# Minibinder variants against the bacterial ribonuclease P protein component

The site on this target poses a mixed chemical problem. Greasy side chains (F24 and F28 on a helix, V40 and V102 on strands) lie among a crowd of arginines (R29, R37, R68 and R104), with a few acids, D25 and E129 among them, close by. A binder has to cover the greasy part without leaving the charged groups poorly matched. The target is the protein component of bacterial ribonuclease P, which works with a catalytic RNA to trim the ends of precursor tRNAs. Every structure and every outcome on this page was computed; none was measured at the bench.

Target sequence: MAATGQRQAGRRGQRRRLSHSADFDRAFREGRSFATRHLVLHVFLRSEADAPADDPLAPRLGVSVGRRVGGAVERNRVKRLLREAFWMVAPSLPPTHDFVLVARSEAAELARAGGEQAFEQALRELVVEAGLSG

Starting design: GKEEVKRLFEKAGRKYEKKIQAKAQELLREGRFDESGFEELKELYREFFREAQEIYRKARSKVETGDLSKLYIDITMDVLTVLYKRIDILKAQ

Predicted structure:
């Protein structure tokens, strides 16, 4: 009996990523789009056919950064902080949606100055702009 | 192909950068340095964003998805940079 993945899934609600280019494409093509100073968001309401079988309400998150954010180390740091901030905010977000967040180059300064908490604030501002406050 | 689609994104970007720059100059002349003025600039960005998504949708069959996403991200970030540069100038007044 393999139980290793079950431990992660049960503790926080599973943190699901968009890992396929087709999911990013669909969000860019058909999602509602919103922007603030540091971040751009596309939001796509999934059909039941696309729902994860073990958590059909779970949000999924894709992150990207522009080439102007910097080198690979900085880009990966920004992506990691964005993901951590998103999952802190996620309980207040509507279910059954895919979210694609894109960071501007100014987000690298935000990451250096304030880390995850600064990204949480930026993301809450974006959620208000998008009318997603629940 | 990819170069044609890149030109379409760049043309839309230049159009809206000019609109944003012109509106920002108007706000500066009128002494409007408040959220109402900034919202007018943001609305121009939203118009651009809708046009950029339409270019994306029409280009899907012509450009590989990874390349298309990169062009789209690049132009949407470039115009957003222009927007916030103008807002920052107005806030500094």
């Amino acid at each position: 009996m393999a139980a290793t993945g079950q431990r992660q899934a049960g503790r926080r609600g599973q943190r699901r990523r968009l890992s396929h280019s087709a999911d990013f494409d669909r969000a860019f093509r058909e999602g509602r789009s919103f922007a603030t100073r540091h971040l751009v968001l596309h939001v796509f309401l999934r059909s039941e056919a696309d729902a994860p079988a073990d958590d059909p309400l779970a949000p999924r998150l894709g992150v990207s950064v522009g080439r102007r954010v910097g080198g690979a180390v900085e880009r990966n740091r920004v992506k990691r902080l964005l993901r951590e901030a998103f999952w802190m905010v996620a309980p207040s977000l509507p279910p059954t949606h895919d979210f694609v967040l894109v960071a501007r180059s100014e987000a690298a300064e935000l990451a250096r100055a304030g880390g995850e908490q600064a990204f949480e604030q930026a993301l809450r501002e974006l959620v208000v702009e998008a009318g997603l406050s629940g | 192909g990819k170069e044609e689609v890149k030109r379409l994104f760049e043309k839309a970007g230049r159009k809206y950068e000019k609109k944003i720059q012109a509106k920002a100059q108007e706000l500066l002349r009128e002494g409007r340095f408040d959220e109402s003025g900034f919202e007018e600039l943001k609305e121009l960005y939203r118009e651009f964003f809708r046009e950029a998504q339409e270019i994306y949708r029409k280009a899907r069959s012509k450009v590989e998805t990874g390349d298309l996403s990169k062009l789209y991200i690049d132009i949407t970030m470039d115009v957003l940079t222009v927007l916030y540069k103008r807002i920052d100038i107005l806030k500094a007044q």

The starting design was a 93-residue minibinder that met the target with its second and third helices. Helix 2 offered a mostly polar face, including R46, Q53, Y56, R57 and R60, along with F49. Helix 3 laid S69, Y72, I73 and M77 over the greasy patch and reached toward the arginines with D78, Y84 and D88. Each variant below changed the working design, meaning the best design at that point, by one mutation.

1. K70V replaced a lysine on helix 3 with valine. The mutation was expected to leave binding about as it was. K70 had no steady contact with the target, and V70 made none either, so a small effect was unsurprising. The one change seen elsewhere was the binder's E39 coming near the target's E129, two like charges that would be mildly unfavorable together. The working design stayed as it was.

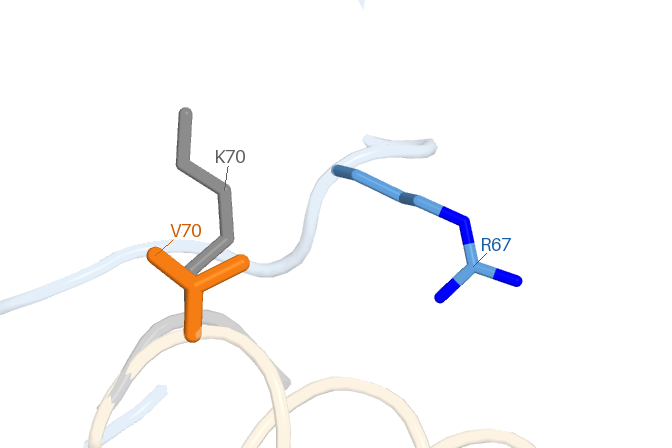
Close-up of K70V, with the old side chain in gray, the new one in orange and the target's R67 in blue. The close-ups each come from a single predicted structure, whose polar contacts are dashed; the text counts only contacts that most of the models share.

2. R46F put a phenylalanine in place of an arginine on helix 2. Annotation for the binder: R46F was predicted to make it bind the target much worse. R46 had formed a salt bridge with the target's E129. F46 could not be placed with any confidence, so its own contacts are unknown. A likely reason is that a bulky, greasy ring with no charge is a poor neighbor for a glutamate. The mutation was not kept.

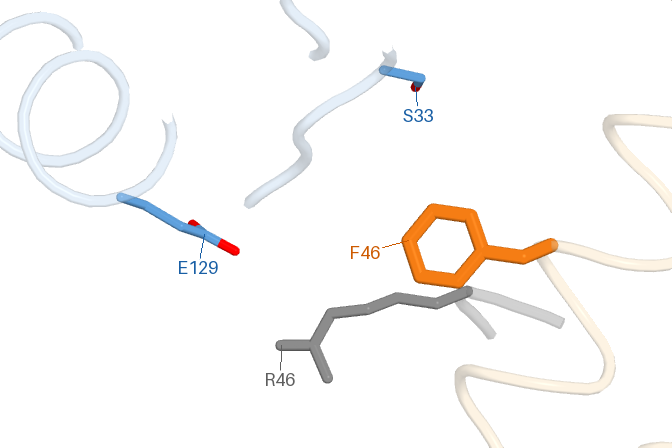
Close-up of R46F, with the target's S33 and E129.

3. D74W exchanged an aspartate on helix 3 for tryptophan. Note: D74W was expected to weaken the complex with the target severely. In the working design D74 made no steady contact, and W74 managed only a glancing touch on the target's R68. The swap removed a negative charge from a neighborhood rich in arginine and added a large ring that found little to rest against, which may be why it fared so badly. The working design was unchanged.

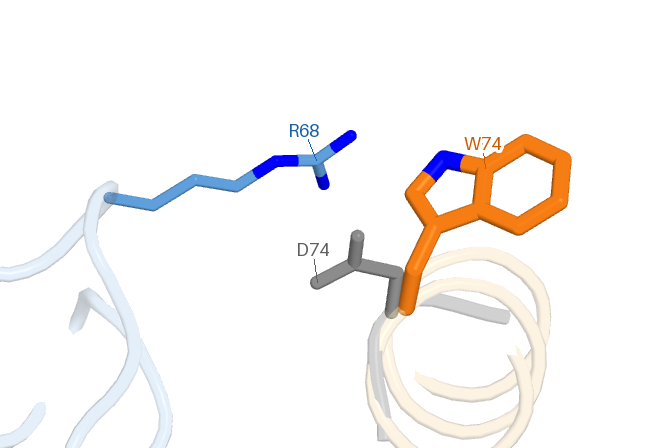
Close-up of D74W, with the target's R68.

4. Y72E replaced a tyrosine at the middle of helix 3 with glutamate. Adding Y72E to the binder should, by prediction, make binding far weaker. Y72 had rested its ring on the target's F28 and H42 and hydrogen-bonded to H42. E72 still touched F28 and gained a salt bridge with R29, but contact with H42 was gone. The whole pose also shifted, costing the binder R46's salt bridge with E129, F49's packing on V40 and Q53's hydrogen bond to the backbone of F28. The new charge pair probably could not make up for losing an aromatic ring over a greasy patch. The mutation was dropped.

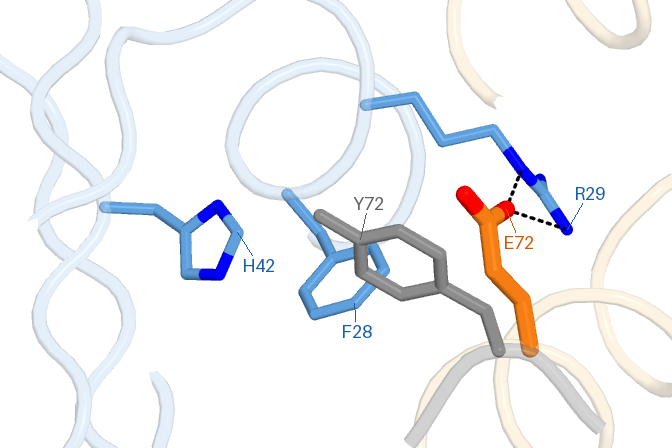
Close-up of Y72E, with the target's F28, R29 and H42.

5. Y84K changed a tyrosine toward the end of helix 3 to lysine. Y84K was predicted to render the binder far less sticky toward the target. Y84 had packed on the target's T36 and R37, in a loop. K84 had no reliable position in the model, so no replacement contact can be claimed. The loss of a flat aromatic ring that could lie against the arginine side chain is the likeliest cause. The tyrosine stayed in the working design.

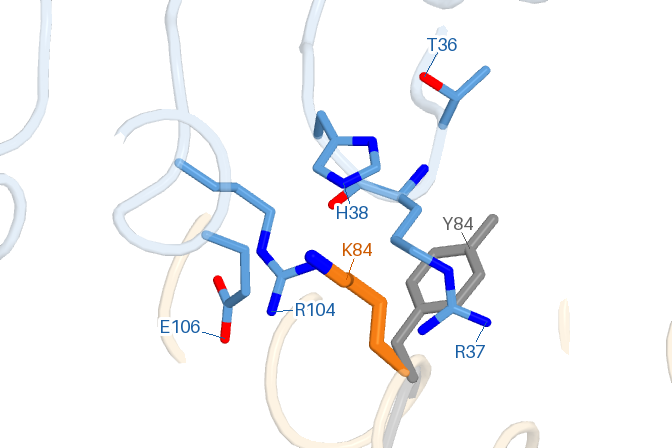
Close-up of Y84K, the variant laid onto the earlier design's pose, with the target's T36, R37, H38, R104 and E106.

6. Y72F returned to the tyrosine in the middle of helix 3 and removed only its hydroxyl group. The mutation was expected to weaken binding. F72 kept its packing on the target's F28 but lost both the packing on H42 and the hydrogen bond to it. Nearby, the binder's F49 also lost its contact with V40. Since the hydroxyl was the only group removed, its polar link to H42 probably had some value in this design. Y72 was retained.

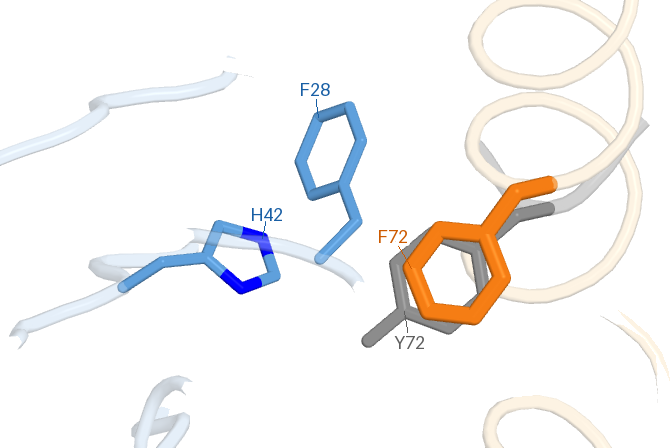
Close-up of Y72F, with the target's F28 and H42.

7. K70N placed an asparagine at the helix 3 position that K70V had also changed. Annotation for the binder: K70N was predicted to make it bind the target much worse. Neither K70 nor N70 had a steady contact with the target, and no other contact was seen to change. The contacts therefore do not explain the size of this effect. The lysine stayed.

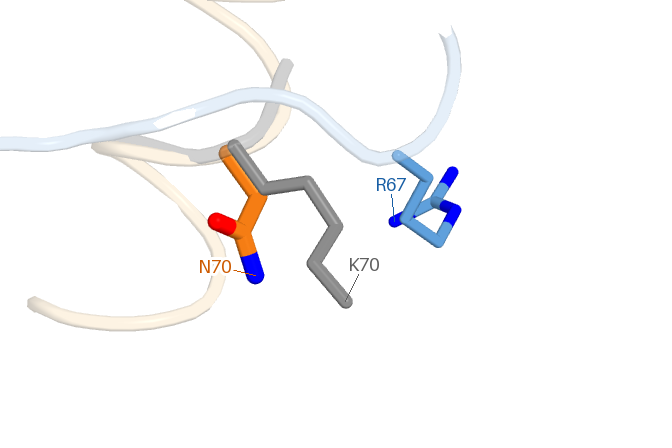
Close-up of K70N, with the target's R67.

8. M77A cut a methionine on helix 3 back to alanine. Note: M77A was expected to weaken the complex with the target greatly. M77 had packed on the target's V40, V102 and R104, joining the greasy strands to the nearby loop. A77 only grazed R104. Alanine was probably too short to reach those partners and offered nothing else in exchange. The working design kept its methionine.

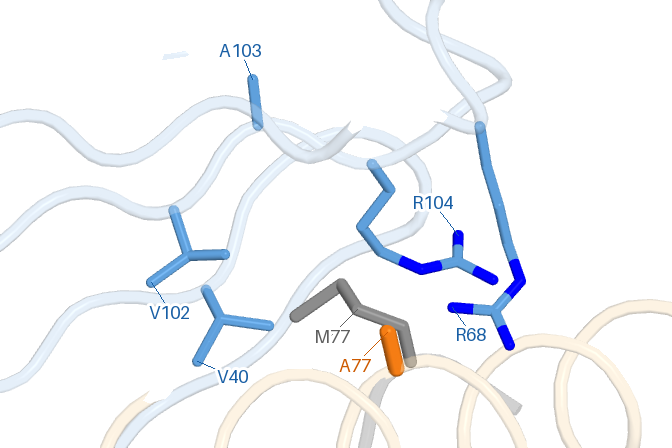
Close-up of M77A, with the target's V40, R68, V102, A103 and R104.

9. F49D replaced a phenylalanine on helix 2 with aspartate. Adding F49D to the binder should, by prediction, make binding tighter. F49 had packed on the target's S33, V40 and H42. D49 gave up that packing and formed a hydrogen bond to S33 instead. A small polar side chain may suit the serine better than a large ring did, though the contact list, shorter than before, does not make the gain obvious. F49D was carried forward, and the working design now had D49.

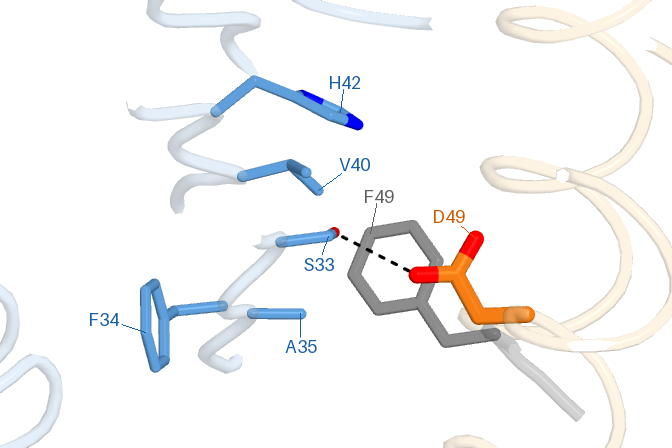
Close-up of F49D, with the target's S33, F34, A35, V40 and H42.

10. Y84Q tested glutamine at the helix 3 position where lysine had been tried. Y84Q was predicted to render the binder far less sticky toward the target. Y84 was still packed on the target's T36 and R37, while Q84 could not be placed with confidence. Glutamine is polar and uncharged, yet it fared as badly as lysine had, so repulsion between like charges is not needed to explain the loss. What the two replacements share is the absence of an aromatic ring. Y84 was kept.

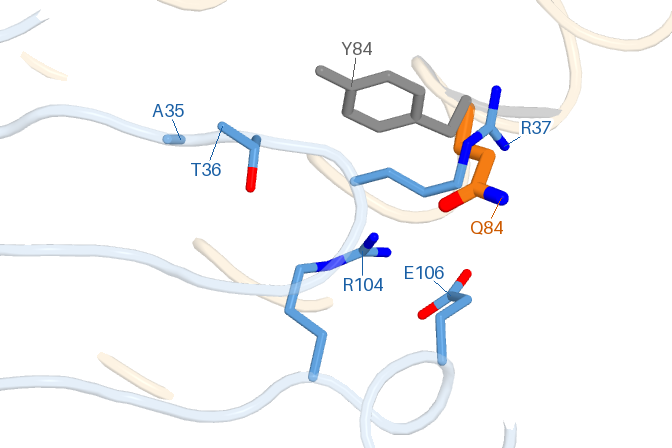
Close-up of Y84Q, the variant laid onto the earlier design's pose, with the target's A35, T36, R37, R104 and E106.

11. S69M replaced a serine on helix 3 with methionine. The mutation was expected to improve binding. S69 had touched only the target's F28. M69 packed on both F28 and F24, its neighbor on the same target helix. A longer, greasy side chain could plausibly cover more of this aromatic surface than a small polar one. S69M was carried forward, joining F49D in the working design.

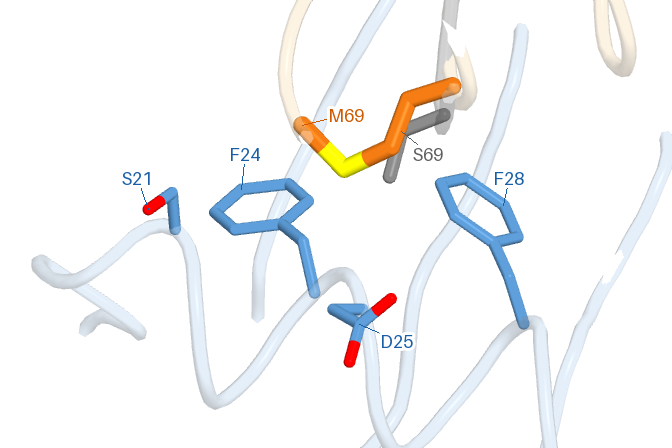
Close-up of S69M, with the target's S21, F24, D25 and F28.

12. D78E lengthened an acidic side chain on helix 3 by one carbon and kept its charge. Annotation for the binder: D78E was predicted to make it bind the target no differently, or nearly so. In the working design D78 formed salt bridges with the target's R67 and R68, whereas E78 had no steady contact. The neighboring D74 also lost its contacts with R67, a salt bridge included. Losses like these would suggest a weaker complex, so the contacts do not account for the near tie. D78 remained in place.

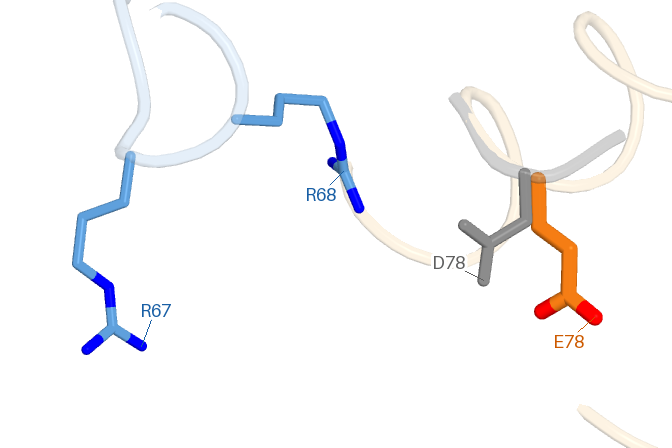
Close-up of D78E, with the target's R67 and R68.

13. M77D put an aspartate where the helix 3 methionine had packed on the target's V40, V102 and R104. Note: M77D was expected to strengthen the complex with the target. D77 gave up the two valines but formed salt bridges with R68 and R104, along with hydrogen bonds to S105. The binder's D74 moved its salt bridge from R67 to R68, and Y72 lost its hydrogen bond to H42 while still packing there. A negative charge between two arginines is a likely source of the gain. M77D was carried forward, so the working design now held D49, M69 and D77.

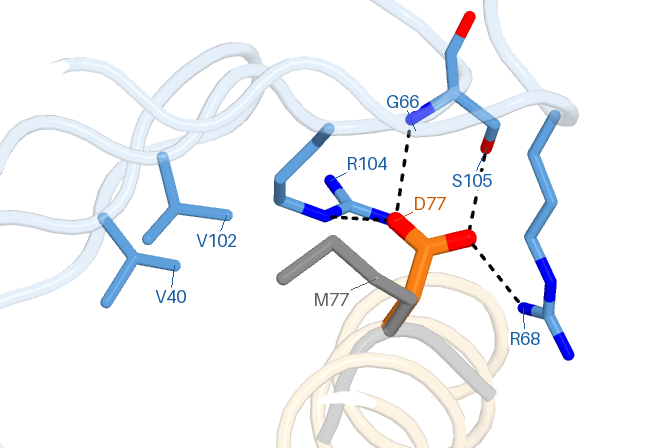
Close-up of M77D, with the target's V40, G66, R68, V102, R104 and S105.

14. R60F replaced an arginine on helix 2 with phenylalanine. Adding R60F to the binder should, by prediction, make binding hardly any different. R60 had paired with the target's D25 but also sat close to R29, which carries the same charge. F60 lost the salt bridge, escaped the repulsion and still packed on both residues. Those effects may roughly have cancelled. The arginine stayed.

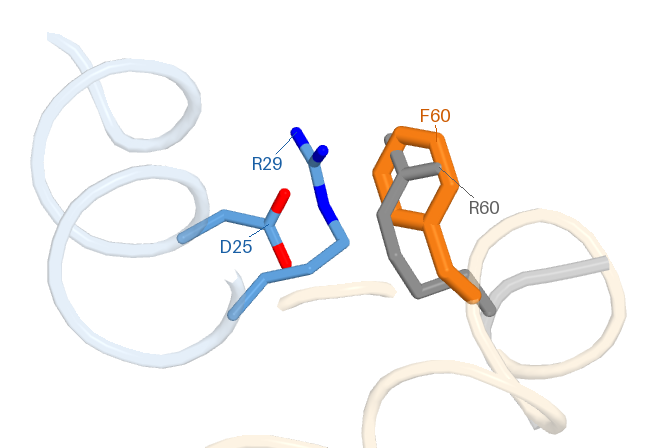
Close-up of R60F, with the target's D25 and R29.

15. I73R exchanged an isoleucine on helix 3 for arginine. I73R was predicted to render the binder about as sticky toward the target as before. I73 had packed on the target's F28 and V102. R73 kept its contact with V102, lost the one with F28 and gained a hydrogen bond to S64, while the binder's D77 no longer packed on R68. The long arginine side chain may have traded greasy contact for polar contact at little net cost. I73 was kept.

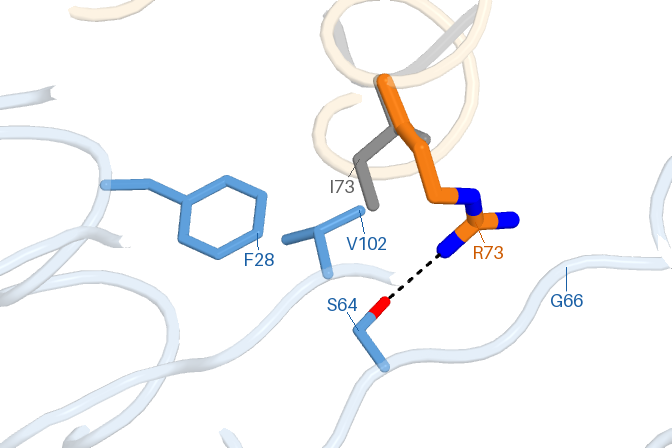
Close-up of I73R, with the target's F28, S64, G66 and V102.

16. R60E reversed the charge at the helix 2 position where phenylalanine had been tried. The mutation was expected to leave binding about as it was. R60 had paired with the target's D25 and crowded R29. E60 did the opposite, forming a salt bridge with R29 and sitting close to the like-charged D25. With one acid and one base both within reach, either charge probably gains one partner and offends the other. The working design was unchanged.

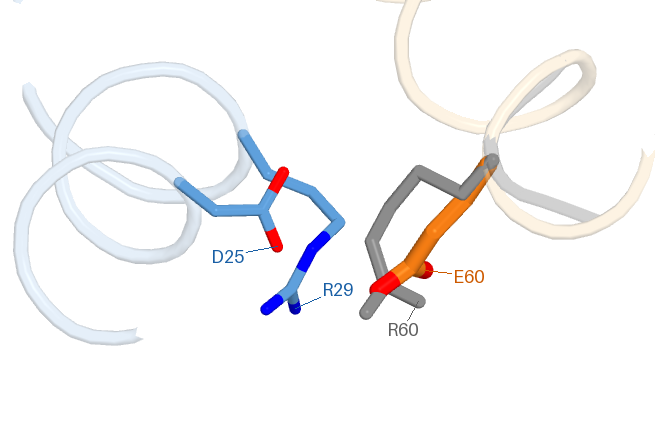
Close-up of R60E, with the target's D25 and R29.

17. R46N placed an asparagine at the helix 2 position where phenylalanine had been tried. Annotation for the binder: R46N was predicted to make it bind the target about equally well. R46 had its salt bridge with the target's E129, and N46 made no steady contact at all. The salt bridge therefore seems to have added little in this design. A small polar residue may simply be easier to accommodate beside E129 than a bulky ring. R46 was kept.

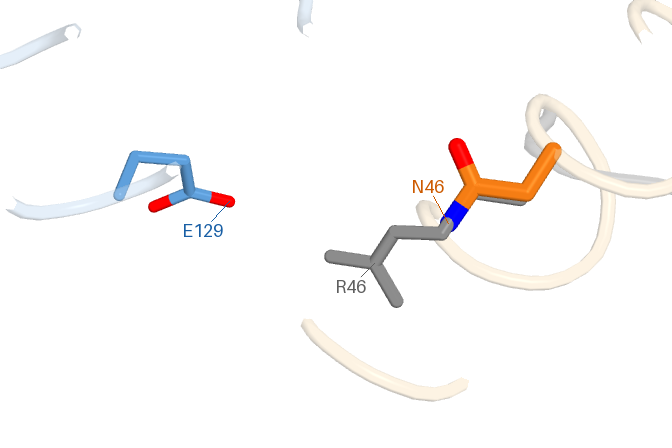
Close-up of R46N, with the target's E129.

The best design overall was the working design that followed M77D. It differed from the start by F49D, S69M and M77D, and was predicted to bind far better than the starting design.

Final design: GKEEVKRLFEKAGRKYEKKIQAKAQELLREGRFDESGFEELKELYREFDREAQEIYRKARSKVETGDLMKLYIDITDDVLTVLYKRIDILKAQ

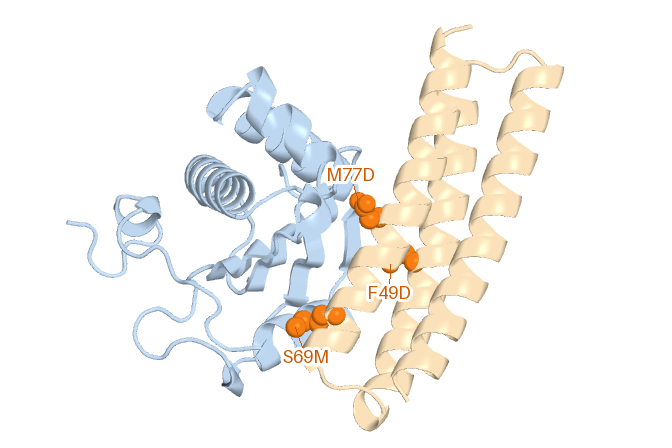
The whole final complex, with the target in pale blue, the binder in pale orange and the side chains that differ from the start shown as orange spheres.

What this target wants from a binder, as far as the predictions go, is greasy and aromatic cover over its phenylalanines and negative charge among its arginines. Helix 3 carried most of the tested effects. Position 69 favored a long, greasy side chain against F24 and F28. Position 72 favored tyrosine over both glutamate and phenylalanine; the ring seems to matter, while the value of the hydrogen bond to H42 is less certain, since the final design did without it. Position 84 favored an aromatic ring against T36 and R37, and neither lysine nor glutamine could stand in for it.

Near R68 and R104, the predictions favored acids. Position 77 did best with aspartate, passably with methionine and badly with alanine, so it needs a side chain that engages its surroundings. Tryptophan at position 74 is best avoided. At position 78, aspartate and glutamate came out about level.

On helix 2, aspartate was favored over phenylalanine at position 49, beside S33. Position 46 accepted arginine or asparagine but not phenylalanine, and position 60, between D25 and R29, gave similar results with arginine, phenylalanine or glutamate. Position 73 took isoleucine or arginine equally well. Position 70 is a caution: it touched nothing steadily, yet valine was tolerated and asparagine was not, for reasons the contacts do not show. Some residues with contacts in the final model, such as Q53, Y56, R57 and D88, were never varied, so their importance remains untested.